Substitutions in a nanobody against a probable plant dioxygenase

The target is the probable 2-oxoglutarate-dependent dioxygenase at3g49630 from Lamiales.

Target sequence: MFVPLLQKNCLNAYHHFHEESFDVHREVTRAVTRLIALALDLNIDFFDQPEILGAPLATLRLLHYEDRISEPDKGIFGAGAHSDFGLITLLATDDVCGLQICKDKDAKPLTWENVPPLKGAFIVNLGDMLERWSNCIFRSTLHRVLGNGQERYSIAYFVEPSHDCVVECLATCQSDKNPPKFPPIISKDYLLQRYKDTHVDIKSYK

Starting nanobody, numbered sequentially along the chain: EVQLVESGGGVVQPGGSLRLSCVASRIDIKTTSMAWYRQTPGNQRDWLATIVTDGTPFYADSVKGRFTVSRDNAKNTVYLQMNSLRPEDTALYYCRDRNYGYWGQGTLVTVSS

Folding the sequences together gives this model.
Amino acid sequence: MFVPLLQKNCLNAYHHFHEESFDVHREVTRAVTRLIALALDLNIDFFDQPEILGAPLATLRLLHYEDRISEPDKGIFGAGAHSDFGLITLLATDDVCGLQICKDKDAKPLTWENVPPLKGAFIVNLGDMLERWSNCIFRSTLHRVLGNGQERYSIAYFVEPSHDCVVECLATCQSDKNPPKFPPIISKDYLLQRYKDTHVDIKSYK
Amino acid sequence: EVQLVESGGGVVQPGGSLRLSCVASRIDIKTTSMAWYRQTPGNQRDWLATIVTDGTPFYADSVKGRFTVSRDNAKNTVYLQMNSLRPEDTALYYCRDRNYGYWGQGTLVTVSS
Repeated sequence: MFVPLLQKNCLNAYHHFHEESFDVHREVTRAVTRLIALALDLNIDFFDQPEILGAPLATLRLLHYEDRISEPDKGIFGAGAHSDFGLITLLATDDVCGLQICKDKDAKPLTWENVPPLKGAFIVNLGDMLERWSNCIFRSTLHRVLGNGQERYSIAYFVEPSHDCVVECLATCQSDKNPPKFPPIISKDYLLQRYKDTHVDIKSYK
Repeated sequence: EVQLVESGGGVVQPGGSLRLSCVASRIDIKTTSMAWYRQTPGNQRDWLATIVTDGTPFYADSVKGRFTVSRDNAKNTVYLQMNSLRPEDTALYYCRDRNYGYWGQGTLVTVSS
């Protein structure tokens, strides 16, 4: 059950609370993060720690893309290429195409693949904090949105660890041949730095 | 099985100091971050401090400047030096292995007049 926002366009709702819907996001998040923990040779409940997902910073957003046709050659997109800051993002889209991912964000030139809509499924995007945590064993998902002349809607559930979480290269993700690529940082300082970098400059990829 | 054993808790007056110890066995703390938490009745455990493998410490705002975390890898032990203690610091104190998530049993600290 959605709570209608009659004084605002329903497309701008910041929280859609139905008790079952909210529980589904938390359950899917826990399932995905447990799979990530197992893949990294950690205890299955690693991400359940109090400062990680014990008191998570989770934001649900309704995203609306206008009915414009994108012109990538002119830098015109529904949403420009980026990766999310946090741990993971659960994304539910409508049936309008537009989401693209880049499987190899180190390639030159970048190649983009369409992510077709799939009813009843979440798209799981990996965030920059996970990339840092895993010493780049997991790479954050570079993605963009192209418009095709139709309005497009999505619901994004952004999952971040609490501000007090210390992110350091995991012991299972480093070796003599793969030394830590990032110094330790507390989550709140990382997020503050990403906000500063984003507000000062438009970031470009190499 | 990994064991973490906290000690050093007790009763202390406001403004006093205590040093907590966490001795680890069957895990080498030099390869993992170690953290301290505390819990009051009816509340979830609160993070206090983390010391990473290279010795860099991090602190919650509530204890920064009063608490100091340190490690002695040769003794496989992590310490929490608590100064300028306040009644609100009364809690059960735990250490935890940050990479694998093992918990200790806790040591009680009581700050009262």

Every effect described here comes from a model's assessment of a predicted interface, so structures and outcomes alike are computed rather than measured.

The first variant, Asn99Leu in the nanobody's CDR3, is expected to be a stronger binder than the starting design. Asn99 only grazes target Phe46 and Ala171, while leucine lightly touches Leu42, Asn43, Phe46 and Gln49. A nonpolar side chain plausibly suits the company of Leu42 and Phe46 better than an amide does. Nearby, binder Thr53, Arg98 and Tyr100 gain packing contacts, although Arg96 loses its hydrogen bond to target Gln49. This variant becomes the reference, the best design so far, on which further substitutions are made.

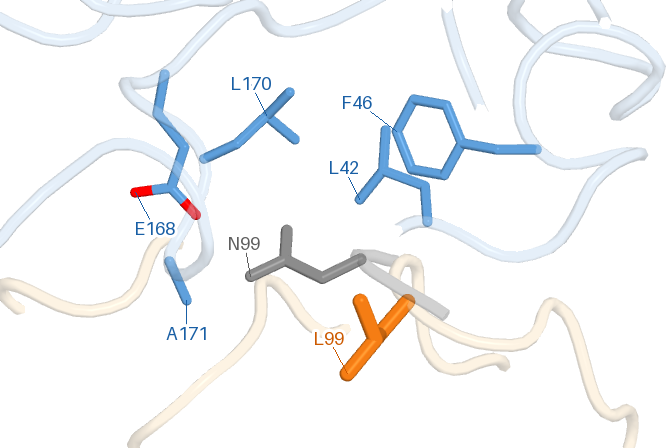
Asn99Leu, with the old side chain in gray, the new one in orange and target residues, including Leu42, Phe46 and Ala171, in blue. Dashes in these pictures mark polar contacts in a single prediction; the text goes by what most predictions agree on, which may be fewer bonds.

Asp97Glu, also in CDR3, is computed to be favorable. Aspartate brushes target Gln49, and the longer glutamate has no consistent contact with the target. Binder Arg96 regains its hydrogen bond to Gln49, while the packing just gained by Thr53, Arg98 and Tyr100 disappears. The contacts do not clearly explain the gain, which may come indirectly through the shape of the loop. Glu97 joins the reference.

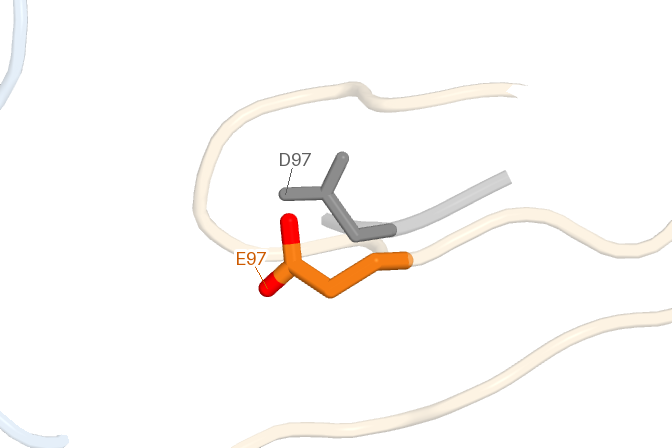
Asp97Glu, with no target residue close enough to be drawn.

In CDR2, Thr53Phe gives a large predicted loss. In the reference, the threonine hydrogen-bonds to target Glu168. Phenylalanine lies against Glu168 and Gln174 but has no hydroxyl to offer, and a rigid aromatic ring may be awkward beside these polar groups. Thr53 stays.

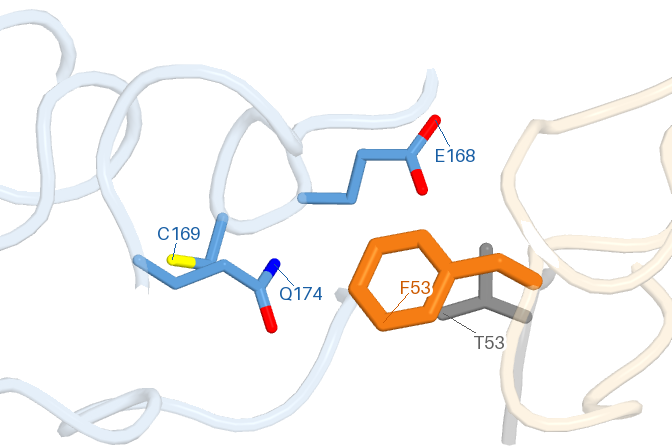
Thr53Phe beside target Glu168, Cys169 and Gln174.

Arg96Tyr in CDR3 leaves predicted affinity about the same. The arginine hydrogen-bonds to target Gln49 and forms a salt bridge with Glu51, and tyrosine keeps only the hydrogen bond. At target Glu168, binder Arg98 gains a salt bridge as Thr53 loses its hydrogen bond. These changes may offset one another, and a positive charge at position 96 appears dispensable. The reference is unchanged.

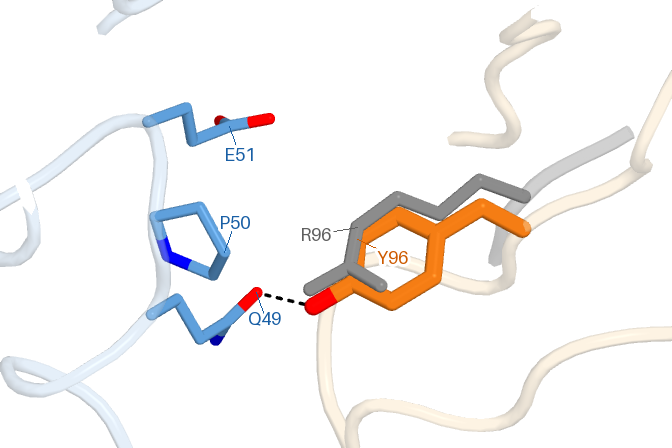
Arg96Tyr beside target Gln49, Pro50 and Glu51.

Gly101Pro is strongly disfavored by the calculation. This CDR3 glycine makes only a glancing contact with target Gln49, yet with proline the model finds no reliable way to place the nanobody. Glycine allows backbone angles that proline's ring forbids, so the loop may no longer be able to adopt its interface conformation. Gly101 is kept.

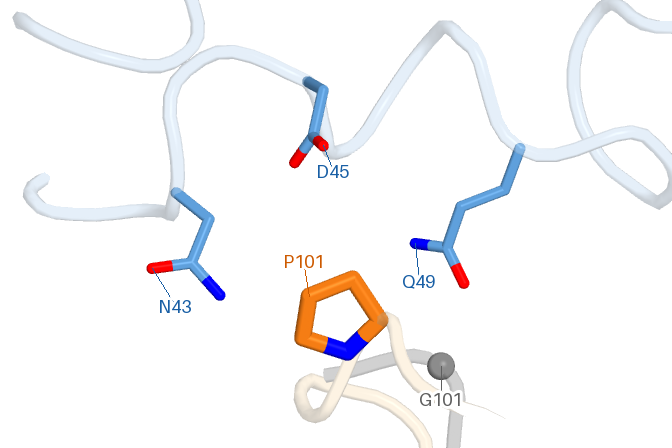
Gly101Pro near target Asn43, Asp45 and Gln49.

The triple substitution Val52Thr/Thr53Met/Tyr100Thr is expected to enhance affinity. In CDR2, Thr52 is similar in shape to valine and still rests against target Glu168 and Pro184. Met53 hydrogen-bonds to Glu168 through its backbone, replacing the threonine's bond, and its flexible side chain lies along Glu168 and Ala171. In CDR3, Thr100 just reaches target Asn43, as the tyrosine did. Binder Asp54 and Arg98 also gain packing against target Pro184 and Glu51, respectively. Position 53 changes its contacts most, but no single substitution can be given the credit. All three enter the reference.

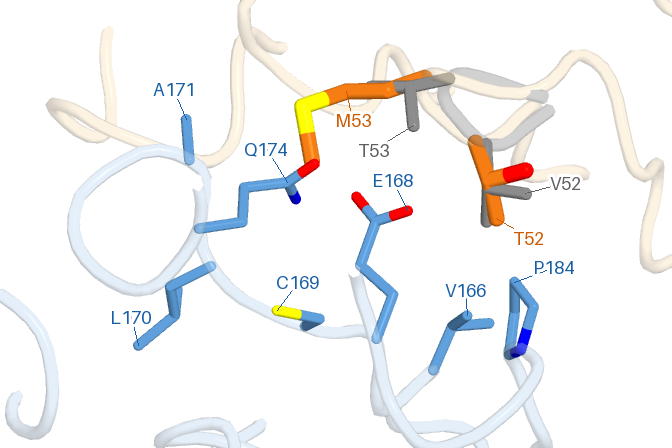
Val52Thr and Thr53Met among target residues including Glu168, Ala171, Gln174 and Pro184.

With Arg98Met in CDR3, the nanobody is expected to be a much weaker binder. Arg98 hydrogen-bonds to target Gln49 through its backbone, lies against Glu51 and forms a salt bridge with it. Methionine is also long and flexible but carries no charge, and the model cannot settle on a complex. The charged tip of the arginine therefore seems important at this acidic patch, and Arg98 remains.

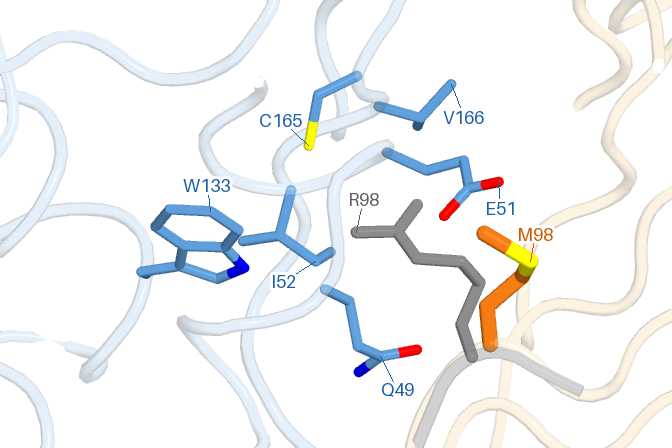
Arg98Met among target residues including Gln49, Glu51 and Val166.

Asp54Gln/Phe58Gly/Leu99Phe produces a large predicted loss, again without a dependable binding orientation. In the reference, CDR2 residue Asp54 touches target Pro184, and Phe58 in the same loop covers the nonpolar patch of Val166, Pro184, Ile185 and Ile186. Glycine removes that ring entirely, which is a plausible cause. However, the longer Gln54 or a bulkier Phe99 near target Leu42 and Phe46 could also contribute. None of the three is retained.

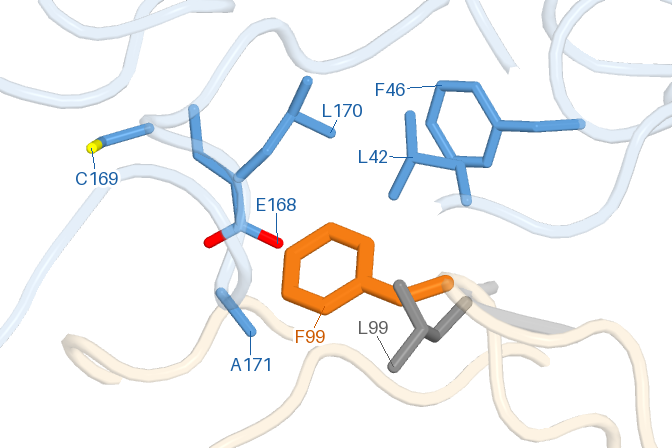
Leu99Phe near target residues including Leu42, Phe46 and Leu170.

Ile29Val in CDR1 is computed to be neutral. Neither side chain makes a lasting contact with the target, so removing one methyl group here would be expected to matter little. The reference keeps Ile29.

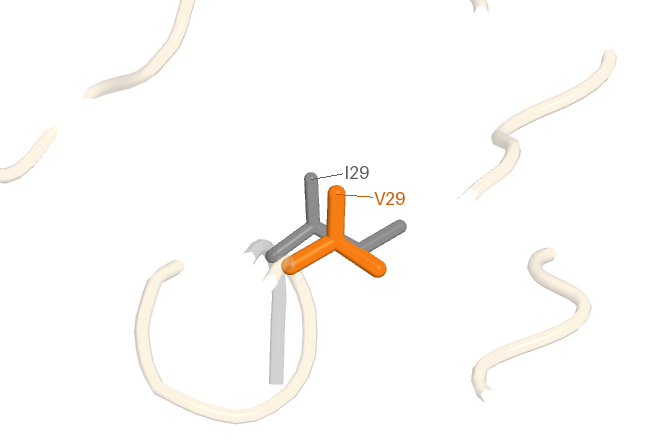
Ile29Val, with no target residue near enough to appear.

Met53Arg/Arg98Thr is expected to reduce affinity sharply. Arg53 touches target Glu168 but forms no salt bridge, and it loses methionine's backbone hydrogen bond and contact with Ala171. Thr98 keeps the backbone bond to target Gln49 and packs against it, but gives up Glu51. The nanobody shifts on the target: Leu99 gains packing on Phe46, while Ser33 loses its hydrogen bond to Glu168, Asp54 leaves Pro184 and Phe58 leaves Ile186. Losing Arg98 could account for this, as Arg98Met suggests, although Arg53 may share the blame. Both substitutions are discarded.

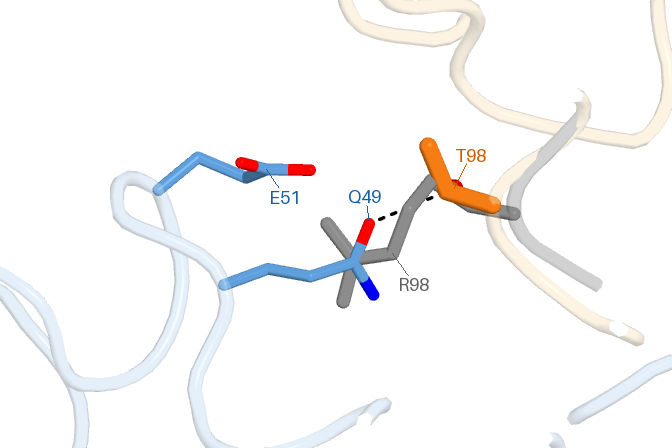
Arg98Thr near target Gln49 and Glu51, with the old binder laid onto the new pose.

The CDR2 pair Asp54Asn/Phe58Tyr is computed to be highly unfavorable. Asn54 has only a faint contact with target Pro184, where aspartate packed against it. Tyr58 still lies on Val166, Ile185 and Ile186, but trades packing on Pro184 for a hydrogen bond to its backbone. Both changes loosen packing on the same proline, and this variant cannot separate their effects. The reference stands.

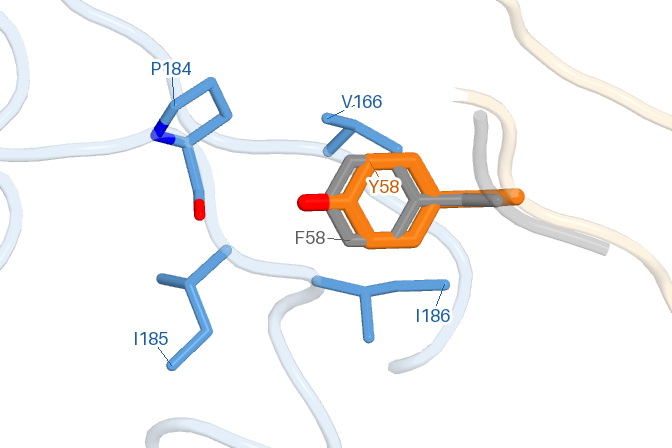
Phe58Tyr, from the pair with Asp54Asn, against target Val166, Pro184, Ile185 and Ile186.

Thr31His in CDR1 makes no appreciable difference to predicted affinity. Both residues just skim target Ala171, suggesting a position at the rim where a larger side chain fits but gains nothing. Thr31 is left in place.

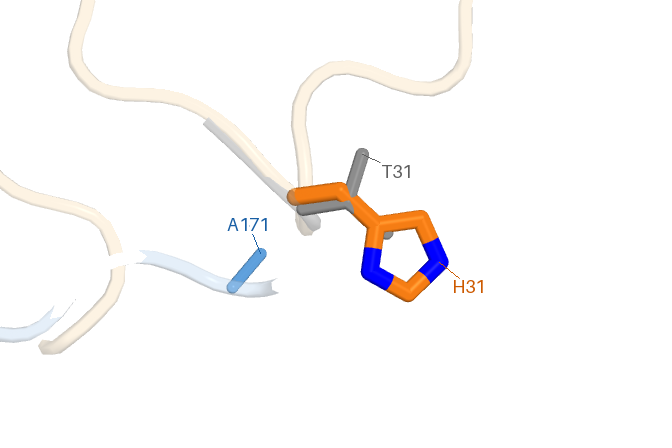
Thr31His next to target Ala171.

Phe58Tyr on its own is expected to give a weaker binder. The tyrosine again keeps target Val166, Ile185 and Ile186 while exchanging packing on Pro184 for a hydrogen bond to its backbone. A hydroxyl must shed water to enter a nonpolar patch, and the new bond may not repay that cost. The loss is smaller than with Asp54Asn included, which suggests that Asn54 added to the earlier penalty. Phe58 is retained.

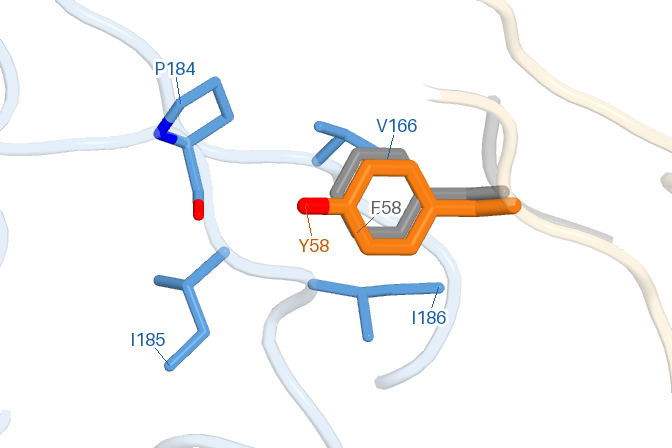
Phe58Tyr alone, against target Val166, Pro184, Ile185 and Ile186.

For Phe58Tyr/Leu99Asn, the predicted loss is large. Here Tyr58 keeps all of phenylalanine's packing partners and hydrogen-bonds to the backbones of target Pro184 and Ile185, while binder Arg98 gains packing on Phe46. More contacts evidently do not guarantee a better prediction. Asn99 loses leucine's light touch on target Leu42 and Gln49, and grazes Asn43, Phe46 and Ala171. The steeper drop than with Phe58Tyr alone agrees with the earlier preference for leucine at 99. Neither change is adopted.

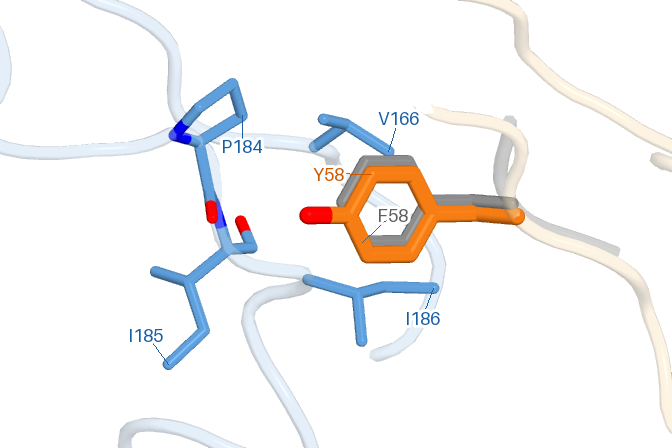
Phe58Tyr, from the pair with Leu99Asn, beside target Val166, Pro184, Ile185 and Ile186.

Ile29Val/Arg96Leu is favored by the calculation. Val29 remains out of steady contact and was neutral alone, so Leu96 is the likelier source of the gain. Leucine gives up the hydrogen bond to target Gln49 and the salt bridge with Glu51, touching both only lightly. Meanwhile, binder Arg98 adds a salt bridge with Glu168, Met53 reaches Gln174, and the Thr100 backbone hydrogen-bonds to Asn43. Removing a neighboring positive charge may let Arg98 settle between the two glutamates. Tyr96 allowed the same extra bridge without a net gain, however, so that can be only part of the explanation. This pair is carried into the reference.

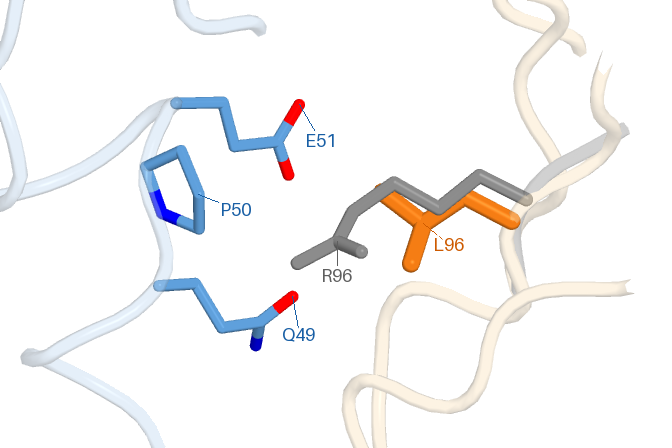
Arg96Leu beside target Gln49, Pro50 and Glu51.

Arg98Thr, made alone on this reference, is expected to reduce affinity greatly. The arginine now bridges target Glu51 and Glu168, packs against Glu51 and Val166, and hydrogen-bonds to Gln49 and the backbone of Val166. Short, uncharged threonine cannot span that network, and no trustworthy complex emerges. As with methionine, the result points to a need for arginine's charge together with its reach. Arg98 stays.

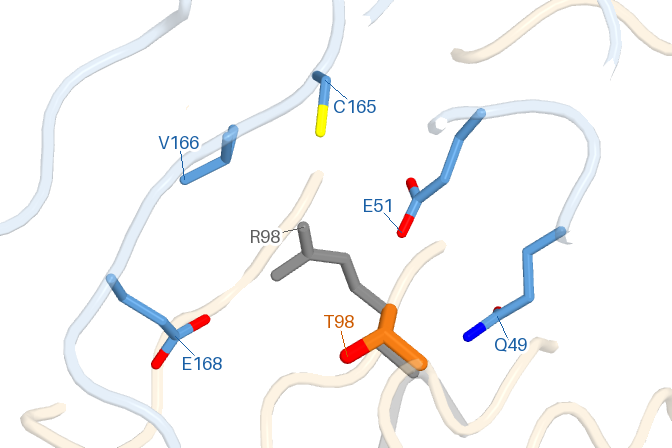
Arg98Thr near target Gln49, Glu51, Val166 and Glu168, with the variant laid onto the earlier design's pose.

Phe58Tyr in the same background is strongly disfavored by the calculation. Tyrosine hydrogen-bonds to the backbone of target Pro184 and packs on Val166 and Pro184, but loses Ile185 and Ile186. Binder Asp54 also comes away from Pro184, and a new contact between framework Trp103 and target Pro50 does not compensate. The contacts differ among the Tyr58 variants, yet all are predicted losses, which suggests that this patch accommodates a hydroxyl poorly. The reference keeps Phe58.

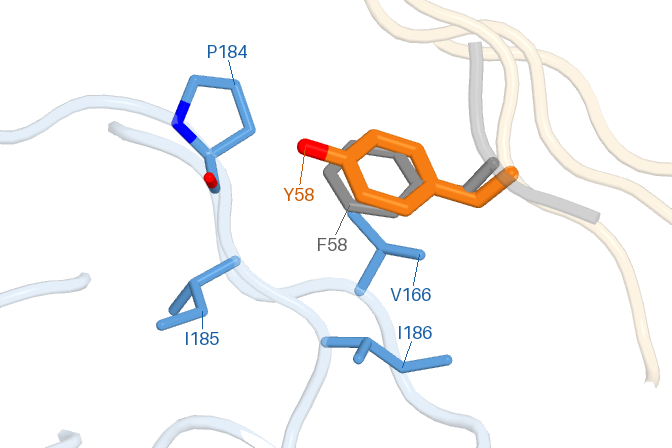
Phe58Tyr in the Leu96 background, with target Val166, Pro184, Ile185 and Ile186.

The best design overall thus carries Ile29Val/Val52Thr/Thr53Met/Arg96Leu/Asp97Glu/Leu99 in place of Asn99, along with Tyr100Thr. It is expected to be a much stronger binder than the starting nanobody, and its interface is predicted with confidence.

Final sequence: EVQLVESGGGVVQPGGSLRLSCVASRIDVKTTSMAWYRQTPGNQRDWLATITMDGTPFYADSVKGRFTVSRDNAKNTVYLQMNSLRPEDTALYYCLERLTGYWGQGTLVTVSS

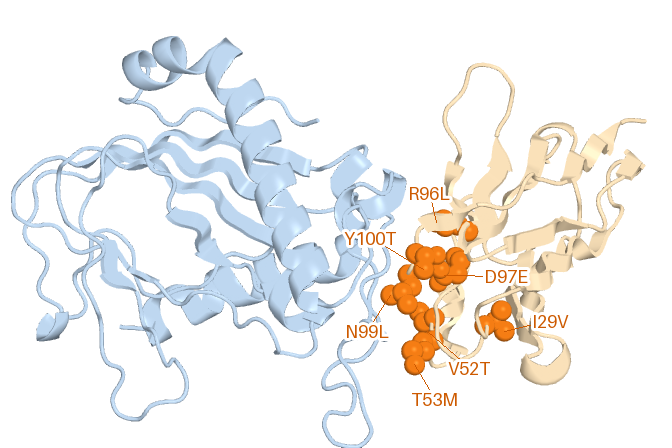
The whole final complex, with the target in pale blue, the binder in pale orange and the side chains that differ from the start as orange spheres.

Against this target, the predictions favor a binder with two anchors. One is arginine at 98, reaching target Glu51 and Glu168. The other is phenylalanine at 58, covering target Val166, Pro184, Ile185 and Ile186, with binder Trp47, Thr50, Thr52 and Asp54 packing on the same region. Around them lie polar contacts that are never varied here: binder Ser33 to Glu168, Tyr37 to Glu51 and Asp61 to Lys188.

The calculations also favor leucine at 99 near the target's nonpolar Leu42 and Phe46, glutamate at 97 and, on evidence from combined substitutions, leucine at 96 and flexible methionine at 53. The changes tried at 29 and 31 matter little on their own. The things to avoid, as predicted, are a short or uncharged residue at 98, a hydroxyl on the ring at 58, phenylalanine at 53 and proline in place of Gly101.